The target is the BRCT domain of mouse PAX-interacting protein 1.

Target sequence: PGGKPCSQHIISVTGFVDNDRDDLKLMAYLAGAKYTGYLCRSNTVLICKEPSGLKYEKAKEWRIPCVNAQWLGDILLGNFEALRQVQYS

Starting nanobody, numbered sequentially along the chain: DVQLQASGGGSVQAGGSLRLSCVASQNILGMPLMGWYRQVPGSQRERVALIARRIIDYAGSVEGRFTISRDNAKNSIYLQMNNLKPEDSAVYYCRALYSEFYWGQGTQVTVSS

A model of the two together, with the target as the first chain:
Amino acid sequence: PGGKPCSQHIISVTGFVDNDRDDLKLMAYLAGAKYTGYLCRSNTVLICKEPSGLKYEKAKEWRIPCVNAQWLGDILLGNFEALRQVQYS
Amino acid sequence: DVQLQASGGGSVQAGGSLRLSCVASQNILGMPLMGWYRQVPGSQRERVALIARRIIDYAGSVEGRFTISRDNAKNSIYLQMNNLKPEDSAVYYCRALYSEFYWGQGTQVTVSS
């Protein structure tokens, strides 16, 4: 209900701490996604502050799309083009 | 490159009301998340109220007493604080996500018993 544009996503994040990470988790839930603190092969998107780090490297190895926080923000603002064109880095 | 100017703090007696305002230097229609945090000395900032699209999240301790709202024409969000308690005394910070996460300057709220 209420527009769940990321209902098929299982999101993890990397490079965000404290309030930023907490707010991204809330945003993911508001978009209808599941959220995990870890990254595993079942995750569908990794939100990265920077394209670096162990989660980032594993996501590339597993071909999980890596995006920035603006991707999720755009989706919440109603810009659903990001959903149709999930980026691969 | 986003500035958030918070105002409206002050001193009130318990049971009173205050309204905080936060004016953004960029169009808030482009900010997927905005809201209010508060901090007492020696503690981490804690969430008070957040707004994302049409969804609002309140901390349990303020639900029913505080109301967040936005006025797109004035590039502002507000926090209406009713039935204030001494426990609500803190520095209140406006917050937004735009190109990245931003904080505003704080505004002091003091509630005396």
């Amino acid at each position: 209900p209420g527009g769940k544009p990321c209902s098929q996503h299982i999101i993890s994040v990397t490079g965000f701490v404290d309030n930023d990470r907490d707010d991204l988790k809330l945003m993911a839930y508001l978009a209808g996604a599941k959220y995990t603190g870890y990254l595993c092969r079942s995750n569908t998107v990794l939100i990265c502050k920077e394209p670096s780090g162990l989660k980032y490297e594993k996501a590339k190895e597993w071909r999980i799309p890596c995006v920035n926080a603006q991707w999720l923000g755009d989706i919440l603002l109603g810009n659903f083009e990001a959903l149709r064109q999930v980026q691969y880095s | 490159d986003v500035q958030l100017q918070a105002s409206g703090g002050g001193s009130v007696q318990a049971g009173g009301s205050l309204r905080l305002s936060c004016v953004a230097s960029q169009n808030i229609l482009g900010m997927p998340l905005m809201g209010w945090y508060r901090q007492v000395p020696g503690s981490q900032r804690e969430r008070v109220a957040l707004i994302a699209r049409r969804i609002i999240d309140y901390a349990g301790s303020v639900e029913g007493r505080f109301t967040i709202s936005r006025d797109n024409a004035k590039n502002s969000i507000y926090l209406q604080m009713n039935n204030l308690k001494p426990e609500d005394s803190a520095v209140y910070y406006c917050r937004a996500l735009y190109s990245e996460f931003y904080w505003g300057q704080g505004t002091q709220v003091t509630v005396s018993s």

All structures and binding effects described here were predicted by computation, and none was measured in a laboratory.

The starting nanobody served as the reference for the first candidate, P32A, in CDR1. Pro32 rested against the target's Gly73 and Leu77. Predicted binding was essentially unchanged. Alanine reached the same residues, suggesting that a small side chain could do this job without the proline ring. The edit was not kept.

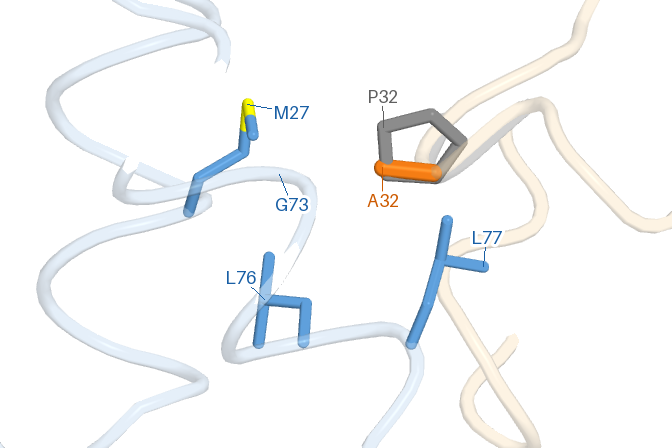
P32A is shown near the target's Gly73 and Leu77, with the old side chain gray, the new one orange and target residues blue. The close-ups each come from a single predicted structure, whose polar contacts are dashed; some don't hold up in repeat predictions, and the text doesn't count them.

F101L replaced a CDR3 phenylalanine that lay against the target's Asp20, Asp23 and Leu24. Predicted binding was weaker, and the model could not place the nanobody with confidence. Leucine is also hydrophobic, but it may have lacked the reach and broad face of the ring.

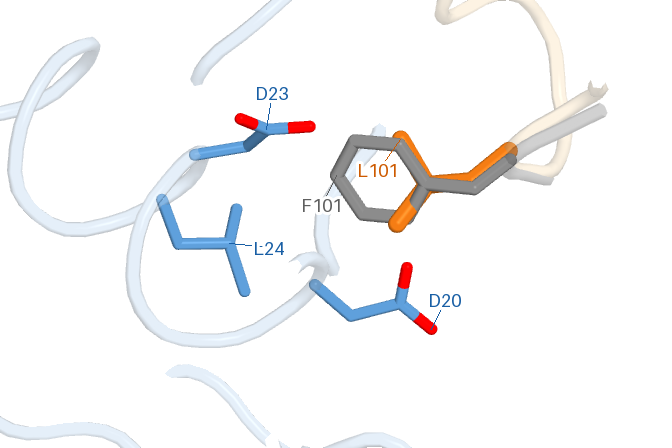
F101L is shown with the target's Asp20, Asp23 and Leu24.

In CDR1, L33T changed a leucine that touched the target's Asp23 and Met27. This made no appreciable difference to predicted binding, and the reference stayed. Threonine retained only Met27, while the binder's Arg47 gained a salt bridge to Asp23 and contact with the target's Leu26. The binder's Arg53 stopped packing against the target's Leu76 and hydrogen-bonded to the backbone of Leu77. These gains and losses may have balanced.

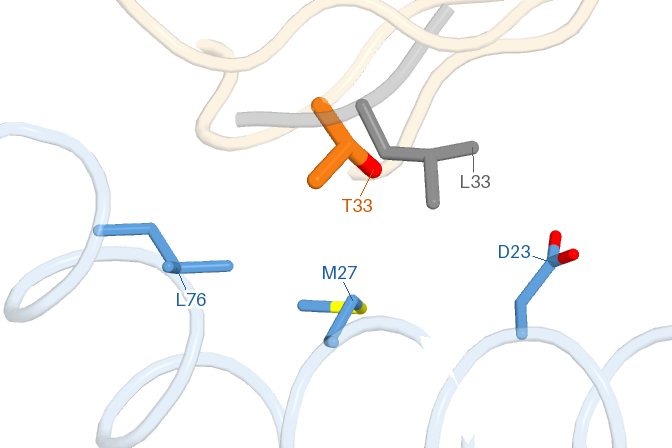
L33T is shown with the target's Asp23, Met27 and Leu76.

F101P put proline in place of the ring covering the target's Asp20, Asp23 and Leu24. The result was a large predicted loss, with no reliable pose. Proline offers little surface and constrains the backbone, and either property could have disturbed CDR3.

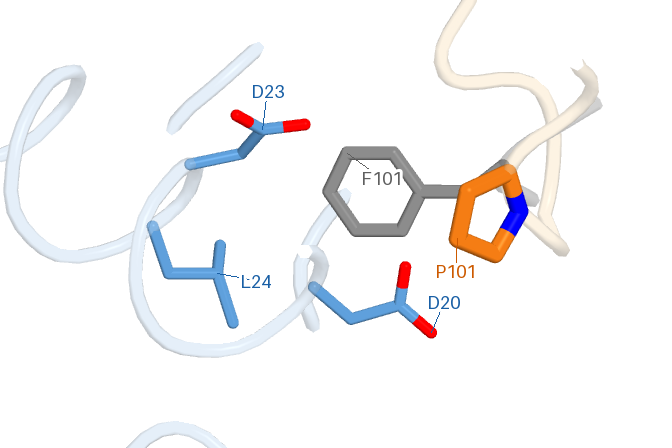
F101P is shown beside the target's Asp20, Asp23 and Leu24.

I55D introduced a negative charge in CDR2, where Ile55 leaned on the target's Leu30. Predicted binding improved, and this candidate became the reference. Aspartate still touched Leu30, and the binder's Arg53 lost its packing against the target's Leu76. These contacts did not explain the gain.

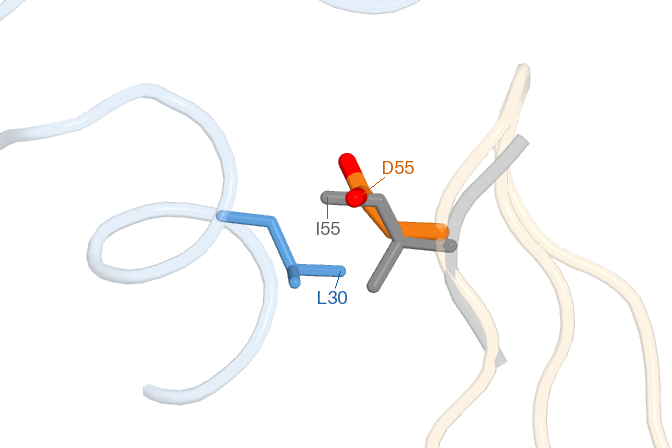
I55D is shown with the target's Leu30.

On the reference carrying Asp55, F101T placed a small polar residue where phenylalanine met the target's Asp20, Asp23 and Leu24. This candidate was predicted to bind much more weakly, and its position on the target was uncertain. Threonine was probably too short to cover the patch.

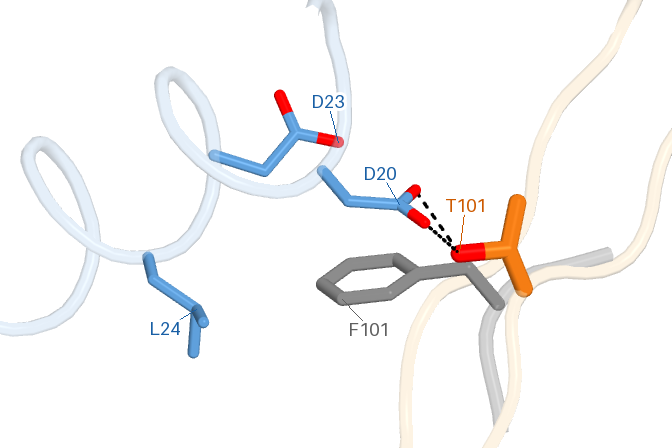
F101T is shown against the target's Asp20, Asp23 and Leu24.

F101L was then tried on this same reference, again removing the ring from the target's Asp20, Asp23 and Leu24. Predicted binding was sharply reduced. This time a pose emerged, in which leucine reached only Asp20 and the binder's Arg95 no longer packed against the target's Asn19. The ring therefore seemed to support neighboring contacts as well as its own.

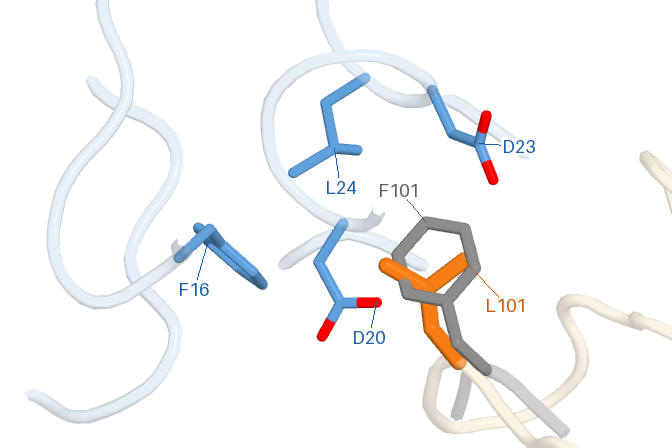
F101L is shown with the target's Phe16, Asp20, Asp23 and Leu24.

The next candidate combined L33V, R53K, R95I and F101V. In the reference, Leu33 touched the target's Asp23 and Met27, Arg53 its Leu77, and Phe101 its Asp20, Asp23 and Leu24. Arg95, in CDR3, formed salt bridges with the target's Asp20 and Asp23 and lay against Asn19, hydrogen-bonding to its backbone. The combination was a far poorer predicted binder, without a dependable pose. Removing both charge and ring from the acidic patch was a plausible cause, although no edit could be singled out.

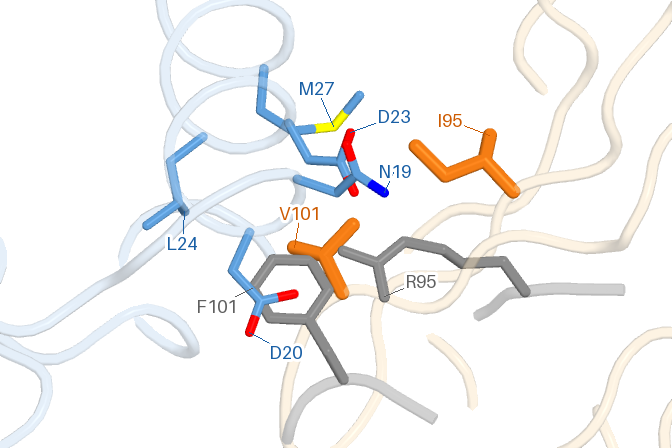
F101V and R95I are shown with the target's Asn19, Asp20, Asp23, Leu24 and Met27.

R95N changed only the arginine that engaged the target's Asn19, Asp20 and Asp23. A large predicted loss followed. Asparagine kept just a hydrogen bond to Asp23. The binder's Phe101 gained contact with the target's Phe16, and its Trp103 a hydrogen bond to Asp20, but neither compensated. A short, neutral amide apparently could not replace a long, positive side chain bridging the aspartates.

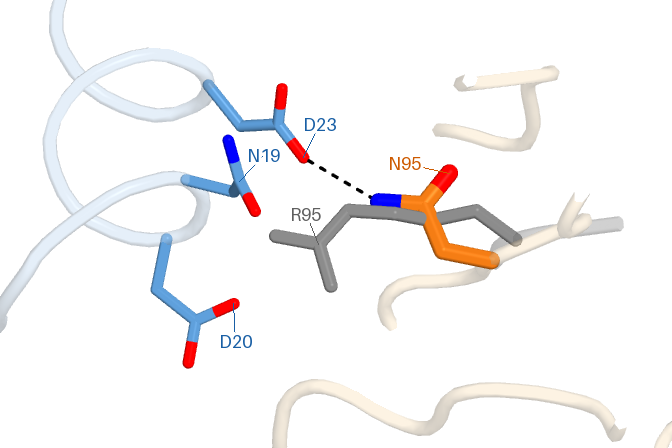
R95N is shown with the target's Asn19, Asp20 and Asp23.

G30K added a long, charged side chain in CDR1, where Gly30 only grazed the target's Leu77. Predicted binding stayed about the same, so the edit was not adopted. Lysine made equally marginal contact and probably lay mostly in solvent.

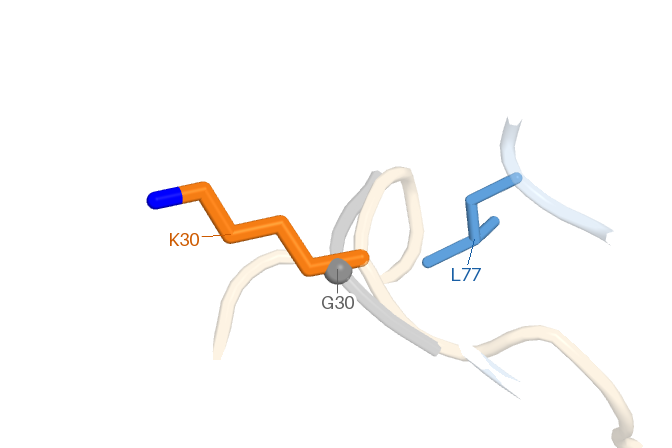
G30K is shown near the target's Leu77.

L33V, L50K, R95T and F101V were made together. Leu33 had touched the target's Asp23 and Met27, and Leu50, in CDR2, its Leu26. Arg95 and Phe101 had shared the target surface running from Asn19 to Leu24. Predicted binding was much weaker, and no trustworthy pose was found. Losing the arginine's salt bridges may have been enough, given R95N, which left the effect of a lysine beside Leu26 unknown.

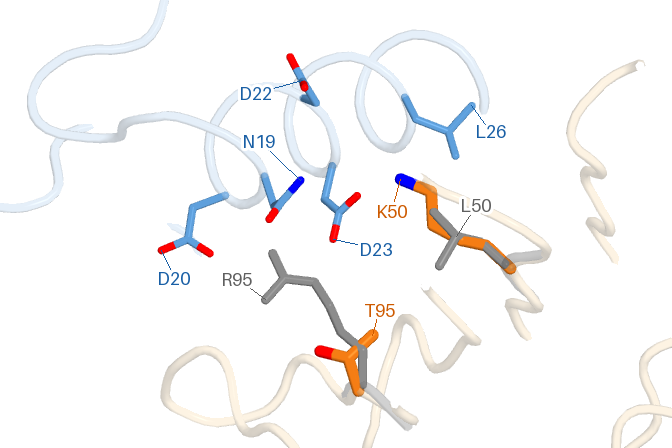
L50K and R95T are shown on the earlier design's pose, with the target's Asn19, Asp20, Asp22, Asp23 and Leu26.

Another candidate carried P32T, L50F, D57T and F101V. Pro32 had sat on the target's Gly73 and Leu77, Leu50 and Asp57 (both CDR2) on its Leu26, and Phe101 on its Asp20, Asp23 and Leu24. Predicted binding was greatly reduced. The nanobody shifted, leaving Thr32 scarcely in touch with Leu77 and Thr57 and Val101 without stable contacts. The binder's Leu33 lost the target's Asp23, and Arg95 lost its hydrogen bond to Asn19. Phe50 reached both Leu26 and Leu30, and the binder's Leu33, Arg47 and Tyr98 found new partners, but these gains evidently fell short. The loss could not be assigned to one edit.

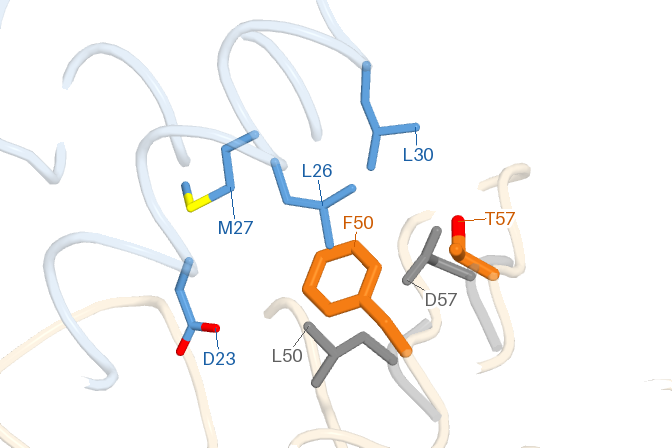
L50F and D57T are shown with the target's Asp23, Leu26, Met27 and Leu30.

P32V put a branched side chain where proline met the target's Gly73 and Leu77. It made a much poorer predicted binder. Valine touched the target's Met27, Gly73 and Leu76 but no longer Leu77. Because glycine has no side chain, a partner can approach the helix closely there, and valine may have fitted that space less well than proline or alanine.

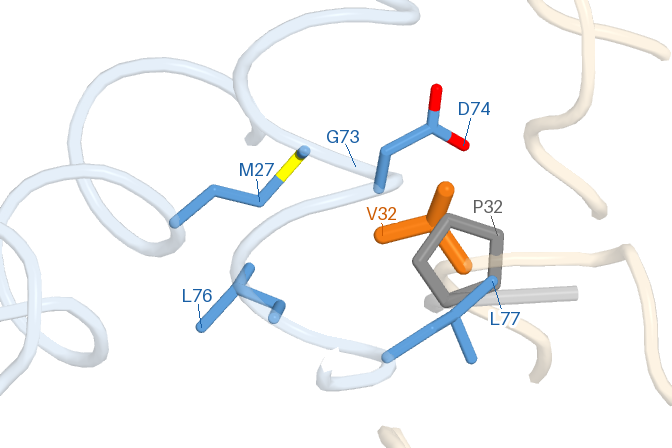
P32V is shown with the target's Met27, Gly73, Asp74, Leu76 and Leu77.

L33E made an acid of the leucine lying on the target's Asp23 and Met27. Predicted binding was far weaker, and the pose could not be established. Since neutral threonine had been tolerated, the likely problem was a negative charge beside Asp23 and against the nonpolar Met27.

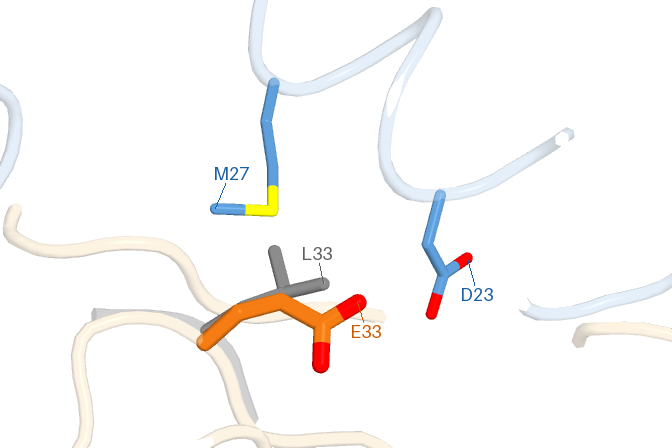
L33E is shown with the target's Asp23 and Met27.

F101M swapped the ring on the target's Asp20, Asp23 and Leu24 for a flexible hydrophobic chain. This was a predicted loss, though milder than with leucine or threonine on the same reference. Methionine held Asp20 and Leu24 but missed Asp23. Its length probably recovered part of the ring's coverage.

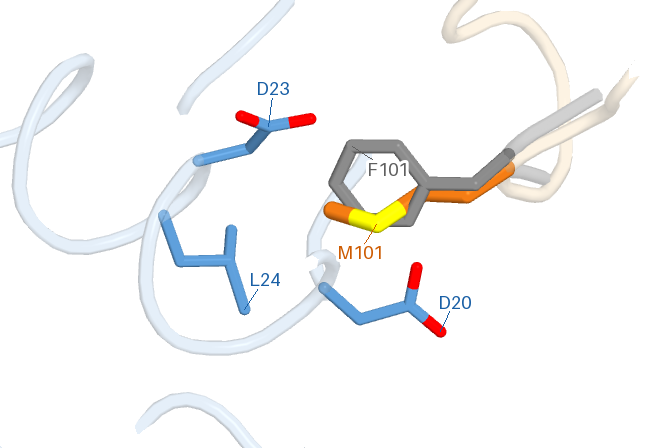
F101M is shown with the target's Asp20, Asp23 and Leu24.

P32M lengthened the side chain facing the target's Gly73 and Leu77. The candidate was predicted to bind far more weakly. Methionine touched the same residues, but the nanobody moved and its Leu50 lost the target's Leu26. As with valine, the site seemed to have little room for added bulk.

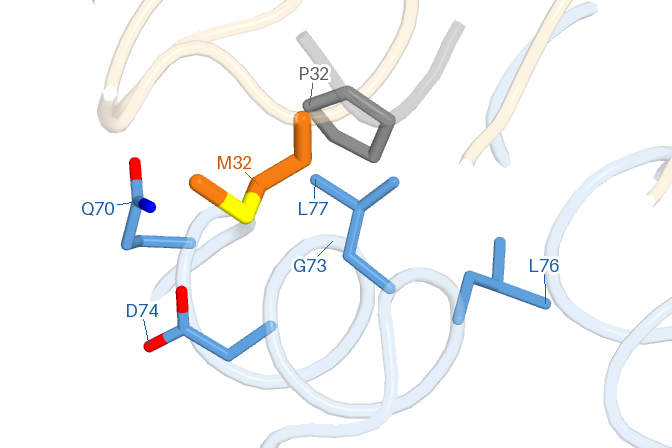
P32M is shown with the target's Gln70, Gly73, Asp74, Leu76 and Leu77.

L33F, D57I, L97F and F101N came as a group. Leu33 had contacted the target's Asp23 and Met27, Asp57 its Leu26, Leu97 (CDR3) its Met27, and Phe101 its Asp20, Asp23 and Leu24. Predicted binding was severely reduced, with no credible pose. Every single replacement of Phe101 had been costly, making F101N a suspect, but the individual effects could not be separated.

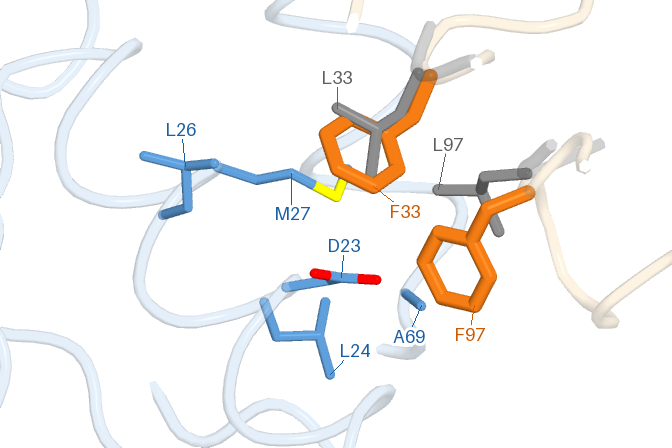
L33F and L97F are shown with the target's Asp23, Leu24, Leu26, Met27 and Ala69.

L97F was next made alone, enlarging the leucine that touched the target's Met27. Predicted binding was much stronger, and this became the reference, carrying Asp55 and Phe97. The ring kept Met27 and extended to the target's Ala69 and Gln70. The binder's Ser99 gained backbone and side-chain hydrogen bonds with Gln70, and its Pro32 added the target's Leu76. Phenylalanine probably filled space that leucine had left open and settled CDR3 against the helix, a benefit that the preceding group of edits had concealed.

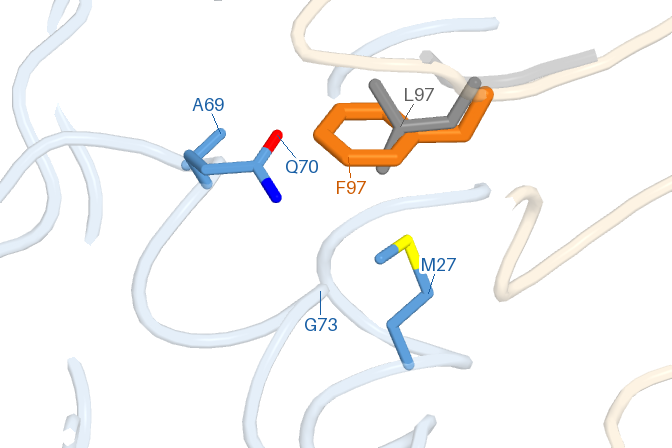
L97F is shown with the target's Met27, Ala69, Gln70 and Gly73.

P32A was combined with the CDR2 edits A52V, R53G and R54P. Pro32 now touched the target's Gly73, Leu76 and Leu77, while Ala52 just brushed its Leu30. Arg53 lay against Leu77 and hydrogen-bonded to its backbone, and Arg54 had no lasting contact. The candidate was predicted to bind more tightly and became the reference. Val52 nestled against the target's Met27, Leu30 and Leu76, Ala32 kept Gly73 and Leu77, and Gly53 and Pro54 only skimmed Leu76. The binder's Leu50 and Arg95 lost their packing against the target's Leu26 and Asn19, respectively. Valine's hydrophobic contacts or a reshaped loop may have helped, but the gain belonged to the set as a whole.

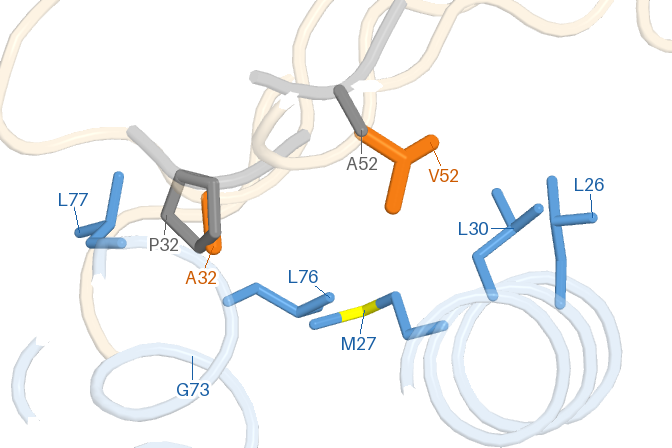
P32A and A52V are shown with the target's Leu26, Met27, Leu30, Gly73, Leu76 and Leu77.

That candidate was the best overall, carrying P32A, A52V, R53G, R54P, I55D and L97F. It was a far better predicted binder than the starting nanobody, with a confidently modelled interface. In this model, Asp55 also formed a salt bridge with the target's Lys4, a possible rationale for that edit, although the bridge had not appeared when the edit was first made.

Final sequence: DVQLQASGGGSVQAGGSLRLSCVASQNILGMALMGWYRQVPGSQRERVALIVGPDIDYAGSVEGRFTISRDNAKNSIYLQMNNLKPEDSAVYYCRAFYSEFYWGQGTQVTVSS

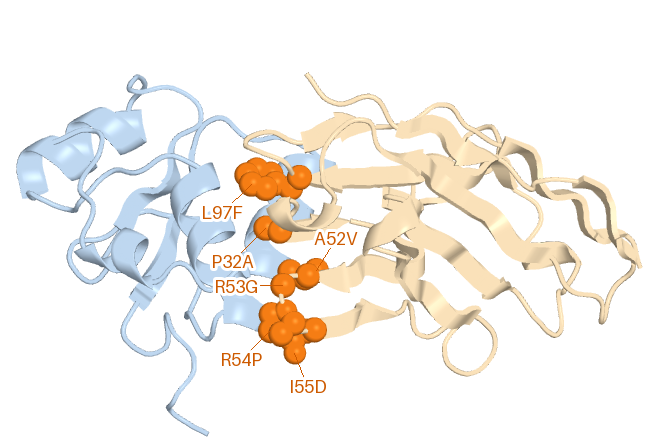
The final complex is shown with the target pale blue, the binder pale orange and the side chains that differ from the start as orange spheres.

On the target's polar patch, the predictions favored a long, positive side chain, Arg95, bridging Asp20 and Asp23, with an aromatic ring, Phe101, covering those residues and Leu24. The binder's framework residues Tyr37 and Trp103 flanked the target's Asn19, and Tyr37 hydrogen-bonded to Asp23, though neither was varied.

On the more hydrophobic side, they favored an aromatic residue at binder position 97, spanning the target's Met27, Ala69 and Gln70, with Ser99 hydrogen-bonding to Gln70. Position 32 suited proline or alanine against the target's Gly73 and Leu77, and position 33 suited neutral leucine or threonine against Met27. Aspartate was preferred to isoleucine at position 55, and valine at position 52 fitted among the target's Met27, Leu30 and Leu76, although it was never tested alone. The predictions argued against removing Arg95's charge, replacing the Phe101 ring, adding bulk at position 32, or placing an acid at position 33 beside the target's Asp23.